A proline in a loop of the target, the nucleoside 2-deoxyribosyltransferase of an unclassified Candidatus Saccharibacteria organism, marked the site where a 125-residue nanobody sat. Its rigid ring offered a nonpolar surface, and its backbone a hydrogen-bond acceptor.

Target sequence: MKVIYLAGKNLDRANRVAKTLEDSGYSIPCNWYYNYKDDETNFGPEDEVQAVRSADVLVYLWESDQESARYEVGMAIALGKPVVVVHDNPKWFLQLPNVRAVSRDEDIIKALSEVG

Starting nanobody: QVQLQESGGGLVQPGGSLRLSCAASGFTIEVYDMSWVRQAPGEGREWVSYIKFNSDKTYYADSVKGRFTIARDNVKNTLYLLMDSLKSDDTAVYYCARQYMTRNPPDLDNPNTVWGQGTQVTVSS

The two are predicted to dock like this:
């Protein structure tokens, strides 16, 4: 069973992708996207860092207007973790060997099956 | 499939001790927040104890602090509740729960919570 950290911003997209991944047998312990509460006490930054550290793979739902997700991807890359990114034109850090790019959310599961 | 199976409940005298076990299958308990929740007859659910994912950080309800210890064995994929100095007020069905990551006591109404079937603890003379 692989543990996924799902990095993203759009809640509807994250919830839809997360459901598909969980239905396929993946675990996503940090479900920041579920019933989102704009409450400063929900998560601390230490919790998110530890969730990235404990994940087997980071799935990155790229969007042009993101902040926290980019920091989390940087952490995963530095830790040498596999990254699957949904991006049509990945650049710079997203071209590193441990980053696998796909064009559509529907392609994530196939990419995950190819990541060892 | 994701499952939690509690065991170790029973009848015990006041002042006695019990160890509850919760065997997890289908997921790795180390990466989830895990909790014990109890429900006394005619009462709502009461959060008892919580252990934070990937750490030894533990939290207890005031009613059990100093008497109960939550622990996890990542090799056996099993959560424990060690109960000492049991009182009649501790009589309840005890449930093991897999929680999503939170900083506060878990939201007991979250539909993503995975619950065990419960194990009865009865403390009486």
């Amino acid at each position: 069973m692989k543990v996924i950290y799902l990095a993203g911003k759009n809640l509807d997209r994250a919830n839809r992708v997360a459901k598909t991944l969980e239905d396929s047998g993946y675990s996503i312990p940090c479900n920041w996207y579920y019933n989102y509460k704009d409450d400063e006490t929900n998560f601390g930054p230490e919790d998110e860092v530890q969730a990235v550290r404990s994940a087997d793979v980071l799935v990155y739902l790229w969007e042009s207007d993101q902040e926290s997700a980019r920091y989390e991807v940087g952490m995963a890359i530095a830790l040498g973790k596999p990254v699957v990114v949904v991006h049509d034109n990945p650049k710079w850090f997203l071209q590193l060997p441990n980053v696998r790019a796909v064009s559509r959310d529907e392609d994530i599961i196939k990419a995950l099956s190819e990541v060892g | 499939q994701v499952q939690l199976q509690e065991s170790g409940g029973g009848l015990v005298q006041p002042g006695g001790s019990l160890r509850l076990s919760c065997a997890a299958s289908g997921f790795t308990i180390e990466v989830y927040d895990m909790s014990w929740v109890r429900q006394a007859p005619g009462e709502g659910r009461e959060w008892v104890s919580y252990i934070k994912f990937n750490s030894d950080k533990t939290y207890y309800a005031d009613s059990v602090k100093g008497r109960f210890t939550i622990a996890r064995d990542n090799v056996k994929n099993t959560l424990y509740l060690l109960m000492d100095s049991l009182k009649s007020d501790d009589t309840a069905v005890y449930y093991c729960a897999r929680q999503y990551m939170t900083r506060n006591p878990p939201d007991l109404d979250n539909p993503n919570t995975v619950w065990g079937q419960g194990t009865q603890v009865t403390v009486s003379s």

Every structure and outcome here was computed, and none was confirmed by experiment. Numbering runs sequentially along each chain and follows no antibody scheme.

At the start, binder V31 and Y32 in CDR1 lay against that proline, P29, and M101 in CDR3 made a backbone-to-backbone hydrogen bond with it. In CDR2, K52 formed a salt bridge with target D47, while F53 and N54 met the helical surface around target Q50. Elsewhere in CDR3, Y100 rested on target N31, R103 on target F43, and N110 and P111 on target Y34. Each mutant was built on the best design so far, the incumbent, and compared with it.

Predicted binding after G26I/K52N/T102W deteriorated sharply. The mutant could not be placed reliably on the target. Binder G26 had only grazed target M1, and T102 target N42 and F43, whereas K52 had paired with target D47. Losing that salt bridge was a plausible cost, but the replacements could not be judged separately. The start remained the incumbent.

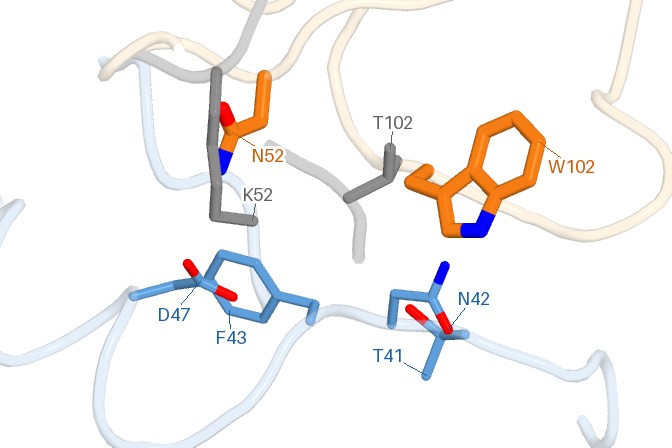
Binder T102W and K52N near target T41, N42, F43 and D47, with old side chains in gray, new ones in orange and target residues in blue. Only one of the repeated predictions is pictured each time, with dashes for its possible hydrogen bonds; the text counts only contacts that most of the models share.

With V31M/R103W/N110W applied, contact with the target was expected to weaken. The original residues had leaned on the rings of target P29, F43 and Y34, respectively. All were exchanged for bulkier groups at once, and no dependable pose emerged to show which mattered. None was kept.

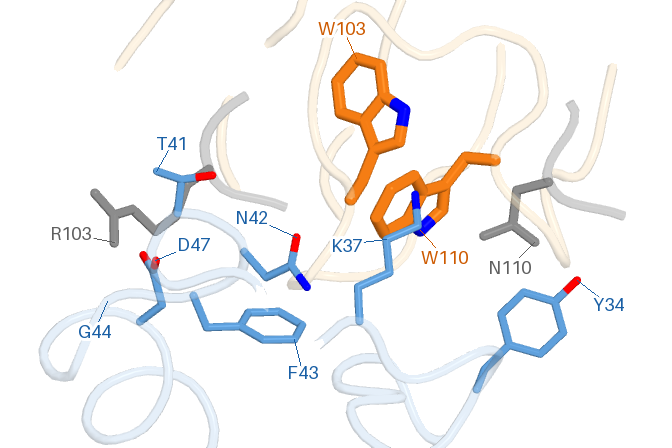
Binder R103W and N110W laid onto the earlier design's pose, near target Y34, K37 and F43.

Versus the incumbent, T102G was predicted to bind better. Threonine had brushed target N42 and F43, and glycine stayed just as lightly engaged while also approaching E40 and T41. Glycine permits backbone angles that threonine resists, which may have helped CDR3 settle along this target loop, though such faint contacts did not establish a cause. T102G was carried forward.

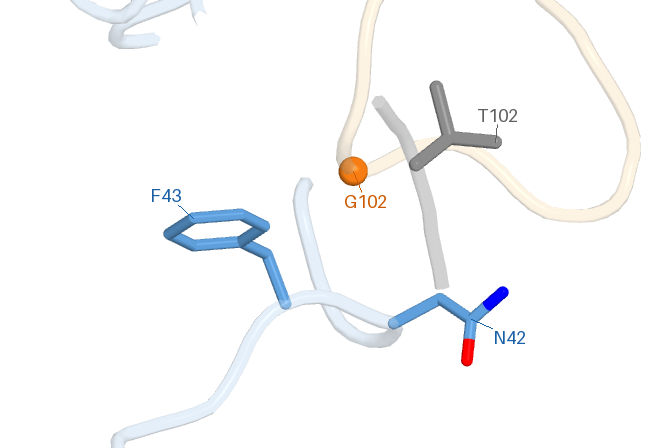
Binder T102G beside target N42 and F43.

For M101Y, the computed verdict was a roughly equivalent binder. Tyrosine kept the backbone hydrogen bond to target P29 and covered the same largely nonpolar patch of P29, C30, F43 and A51, which apparently accepted a ring as readily as a flexible chain. Binder R103 gained contact with target Y36, while binder N104 left target N42. Methionine stayed.

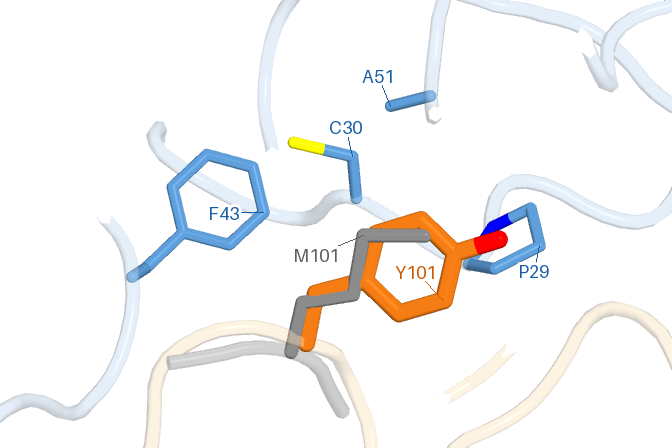
Binder M101Y among target P29, C30, F43 and A51.

Modelled binding after N54L/K57S/Y100K deteriorated, and the mutant had no trustworthy pose. In the incumbent, binder N54 only skimmed target Q50 and K57 had no steady partner, but Y100 hydrogen-bonded to target E22 and lay across I28, P29 and N31. The tyrosine had the most to lose, although this mutant alone could not assign the blame. The set was dropped.

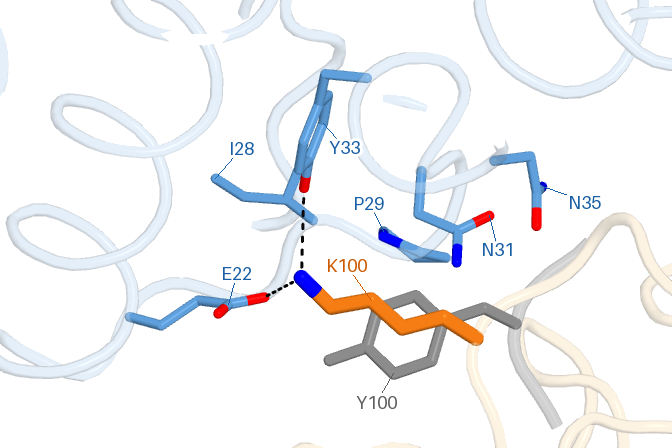
Binder Y100K near target E22, I28, P29 and N31.

Under V31L/G102N/N104Q, the hold on the target was expected to weaken. Each replacement enlarged a residue at the interface: V31 on target P29, G102 beside target E40 to F43, and N104 on target N42. Crowding was possible, but no reliable structure was available to show it. The incumbent stood.

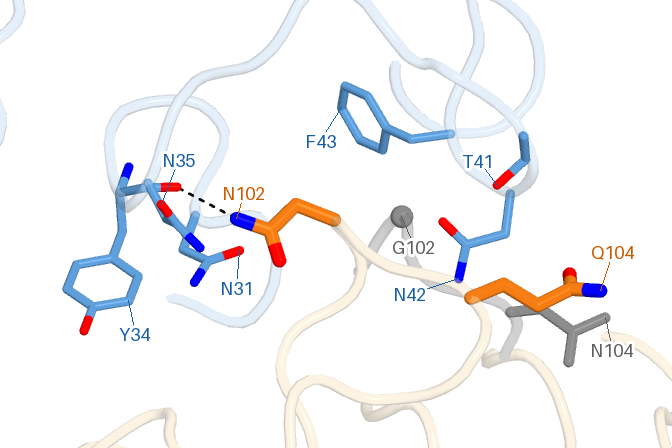
Binder G102N and N104Q near target Y34, T41, N42 and F43.

Against the incumbent, G102R was predicted to bind about equally well. Where glycine had merely skirted the target loop, arginine reached the ring of target Y36, and binder N54 settled onto target Q50. Position 102 could therefore hold a long side chain, perhaps because the new packing offset a loss of backbone freedom. Glycine was retained.

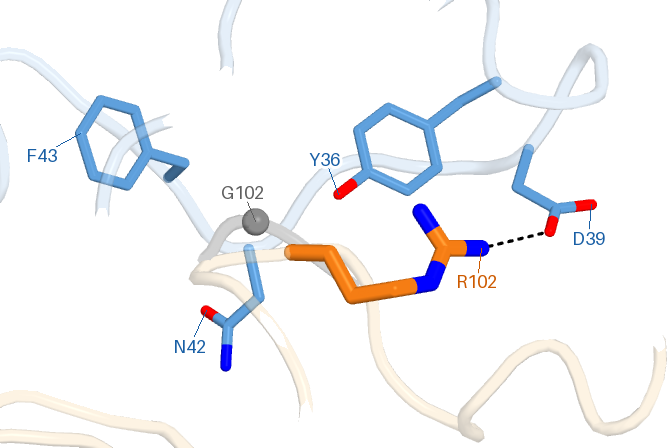
Binder G102R with target Y36, D39, N42 and F43.

The computed verdict on R103D was an impaired binder. In the incumbent, arginine had lain against target E40, whereas aspartate found no lasting partner. A short, negative side chain probably suited this acidic stretch of the target, which includes D38, D39 and E40, less well than a long, positive one. R103 stayed.

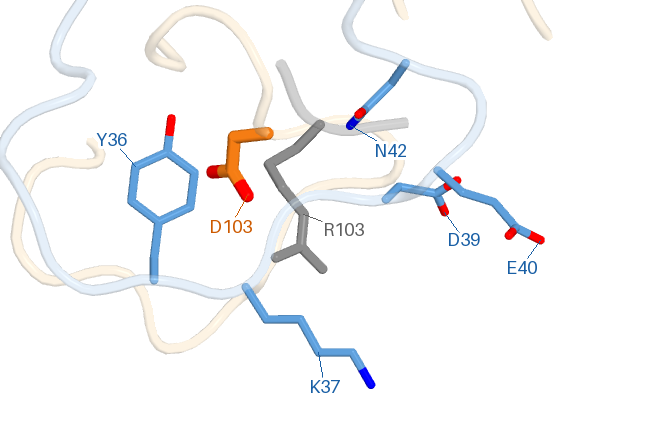
Binder R103D near target Y36, K37, D39 and E40.

Predicted binding after V31E deteriorated severely. Valine had rested on target P29, and with glutamate the complex had no convincing arrangement. A carboxylate is costly to withdraw from water, and a proline ring offers no compensating charge, which may explain the loss. The replacement was discarded.

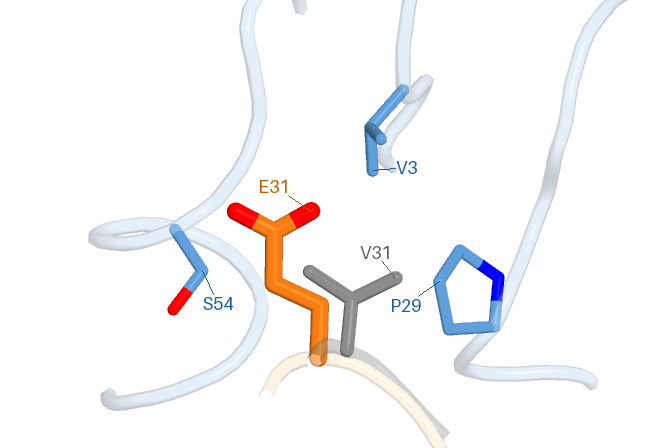
Binder V31E facing target V3, P29 and S54.

When V31I was applied, binding was expected to weaken. Isoleucine preserved the contact with target P29 and added one with target V3, so the contacts did not explain the decline. Even a conservative replacement that touched more of the target failed to displace valine.

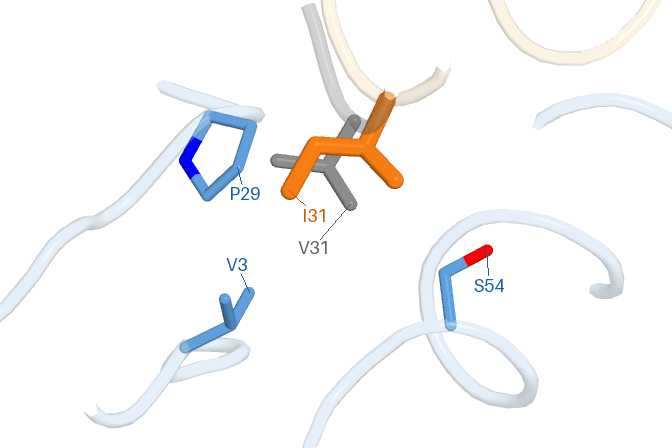
Binder V31I beside target V3, P29 and S54.

Relative to the incumbent, Y100R bound worse in the prediction. Arginine stayed against target N31 and hydrogen-bonded to the backbone of target Y34, but it gave up tyrosine's bond to E22 and its packing on I28 and P29. This part of the target seemed to prefer a flat ring tipped with a hydroxyl, and Y100 was kept.

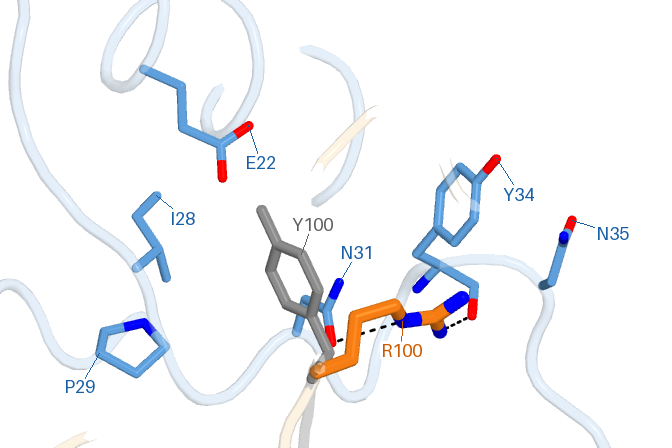
Binder Y100R among target E22, I28, P29, N31 and Y34.

V31M on its own drew the computed verdict of a greatly impaired binder. Valine's contact with target P29 gave way to a complex too uncertain to interpret. Since methionine is also nonpolar, hydrophobicity alone was evidently insufficient, and valine's compact, branched shape probably mattered. The incumbent was unchanged.

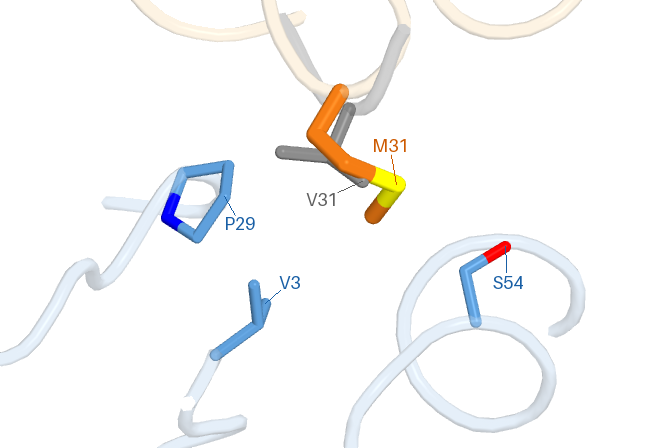
Binder V31M near target V3, P29 and S54.

Modelled binding after G102A deteriorated. Glycine had sat lightly along target E40 to F43, and the alanine mutant could not be positioned with confidence. A simple size limit did not fit, because arginine had been tolerated. Possibly alanine and threonine restricted the backbone without reaching a compensating partner such as target Y36. Glycine remained.

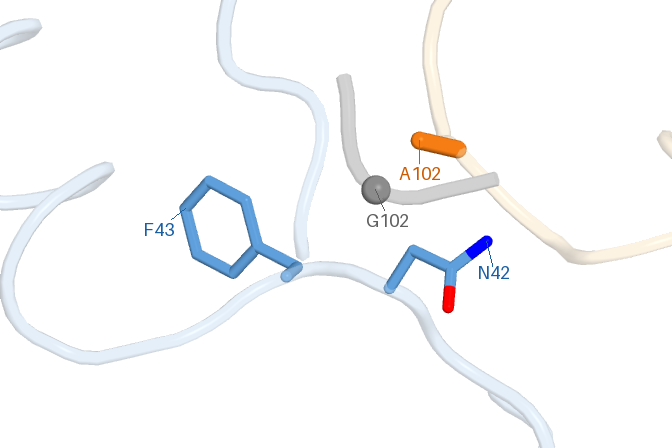
Binder G102A next to target N42 and F43.

With V31F in place, contact with the target was expected to weaken greatly. Aromatic rings often stack well on proline, yet no credible pose replaced the fit of valine against target P29. Together with the isoleucine and methionine results, this suggested little tolerance for anything larger than valine, which again stayed.

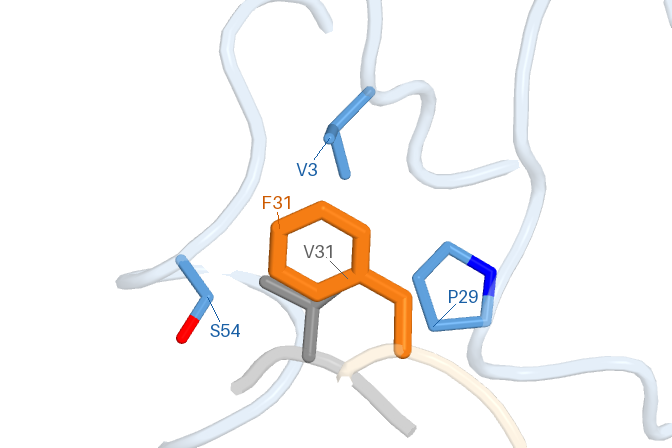
Binder V31F with target V3, P29 and S54.

Versus the incumbent, Q99R was predicted to bind far worse. Binder Q99 had no consistent contact with the target and the mutant had no reliable pose, so the contacts offered no explanation. Its place at the base of CDR3 suggested an indirect role in shaping the loop. Glutamine was retained.

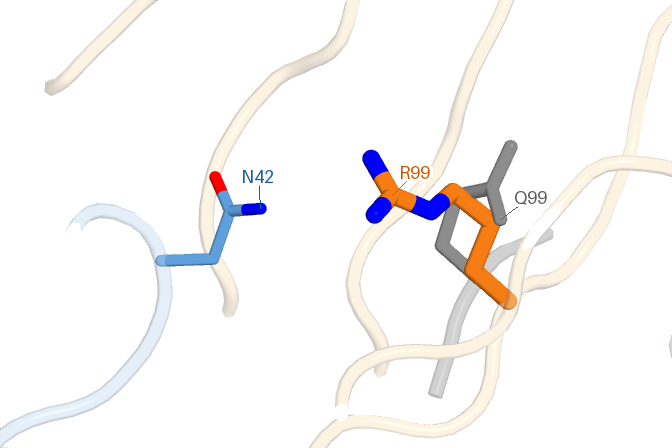
Binder Q99R shown with target N42.

For N54G/Y100K/N110D, the computed verdict was an improved binder. G54, like the asparagine before it, only grazed target Q50. K100 traded tyrosine's contacts for a salt bridge with target E40 and hydrogen bonds to target N31 and the backbones of N31 and Y34. D110 lay against target Y34 and hydrogen-bonded to it, where the incumbent's N110 had lacked a steady partner.

Elsewhere, binder K52 gained packing against target D47 and R103 bonded to the backbone of target N35, but M101 lost its backbone bond to target P29 and its contact with A51. All three replacements were carried forward, with their separate contributions unresolved.

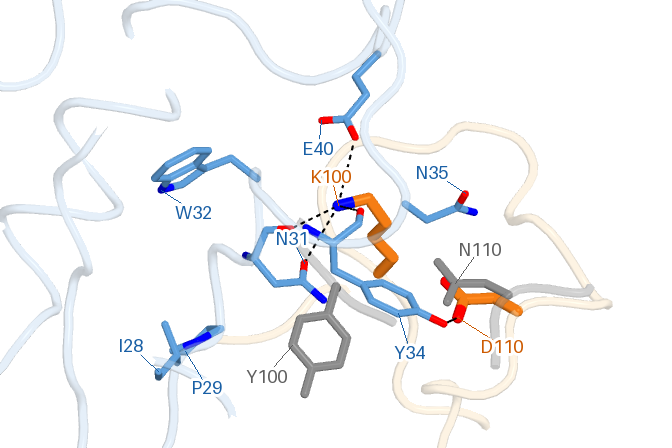
Binder Y100K and N110D near target P29, N31, Y34 and E40.

Predicted binding after the reversion K100Y improved. Tyrosine recovered its hydrogen bond to target E22 and its seat on I28, P29 and N31, and binder M101 regained target A51 and the backbone bond to P29. Binder R103 moved onto target Y36, leaving both the N35 backbone and the like charge of K37, while K52 lost its added packing on target D47.

The preceding gain thus appeared to belong to N54G/N110D and to have come despite the lysine, though neither member of that pair was tested alone. This mutant became the incumbent.

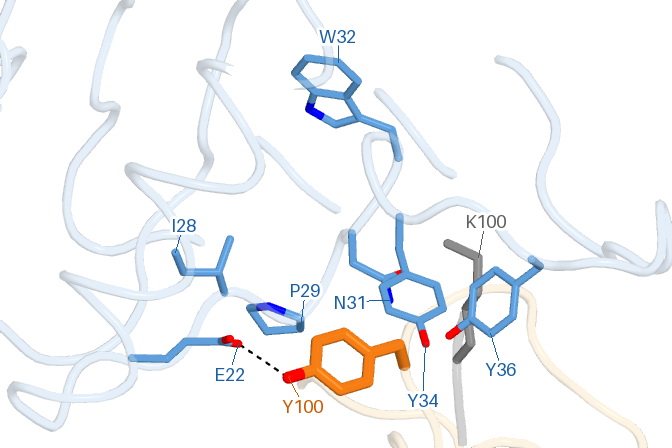
Binder K100Y among target E22, I28, P29 and N31.

When Y32V was applied, the hold on the target was expected to weaken drastically. Binder Y32 had pressed against target P29, and the valine mutant yielded no dependable pose. A short, branched side chain probably could not replace the broad aromatic face beside the proline. Tyrosine was kept.

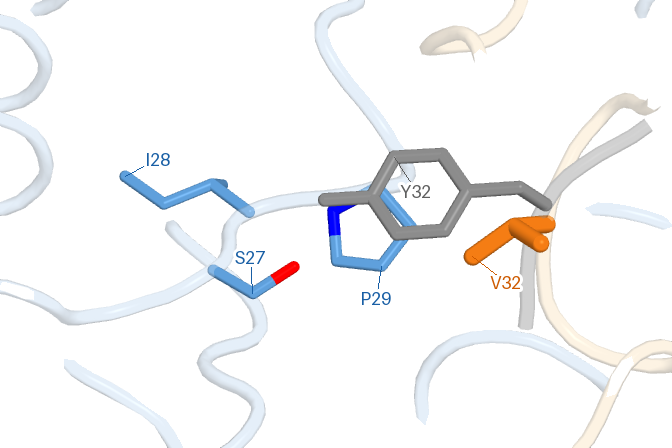
Binder Y32V beside target S27, I28 and P29.

The best design overall was the start with N54G/T102G/N110D. It was predicted to bind far better than the start, and its modelled interface carried moderate confidence.

Final nanobody: QVQLQESGGGLVQPGGSLRLSCAASGFTIEVYDMSWVRQAPGEGREWVSYIKFGSDKTYYADSVKGRFTIARDNVKNTLYLLMDSLKSDDTAVYYCARQYMGRNPPDLDDPNTVWGQGTQVTVSS

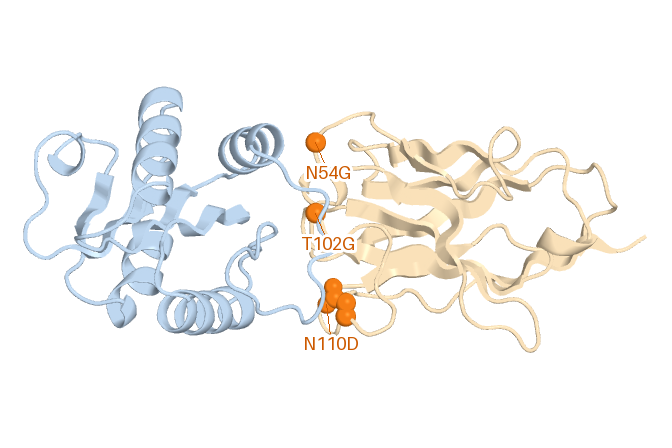
The whole final complex, with the target in pale blue, the binder in pale orange and the side chains that differ from the start as orange spheres.

The predictions favored a binder closely fitted around target P29. That meant valine at binder position 31, against target V3 and P29, and tyrosine at 32. Position 100 did best as a tyrosine spanning target I28, P29 and N31 and bonding to E22. Position 101 accepted methionine or tyrosine, each covering target C30, F43 and A51 while its backbone bonded to P29. In CDR2, K52 paired with target D47 and F53 covered target F43, Q50 and A51, although neither binder residue was varied alone.

Further along CDR3, the predictions favored glycine at 102, whose backbone bonded to target T41 and N42 in the final model, with arginine a comparable alternative when tested. They also favored arginine at 103, against target Y36 and the backbone of E40, and the combination of glycine at 54 with aspartate at 110, the latter also resting on target Y36. The binder choices they disfavored were larger or acidic residues at 31, valine at 32, arginine at 99, lysine or arginine at 100, alanine or threonine at 102, and aspartate at 103 beside the target's acidic loop.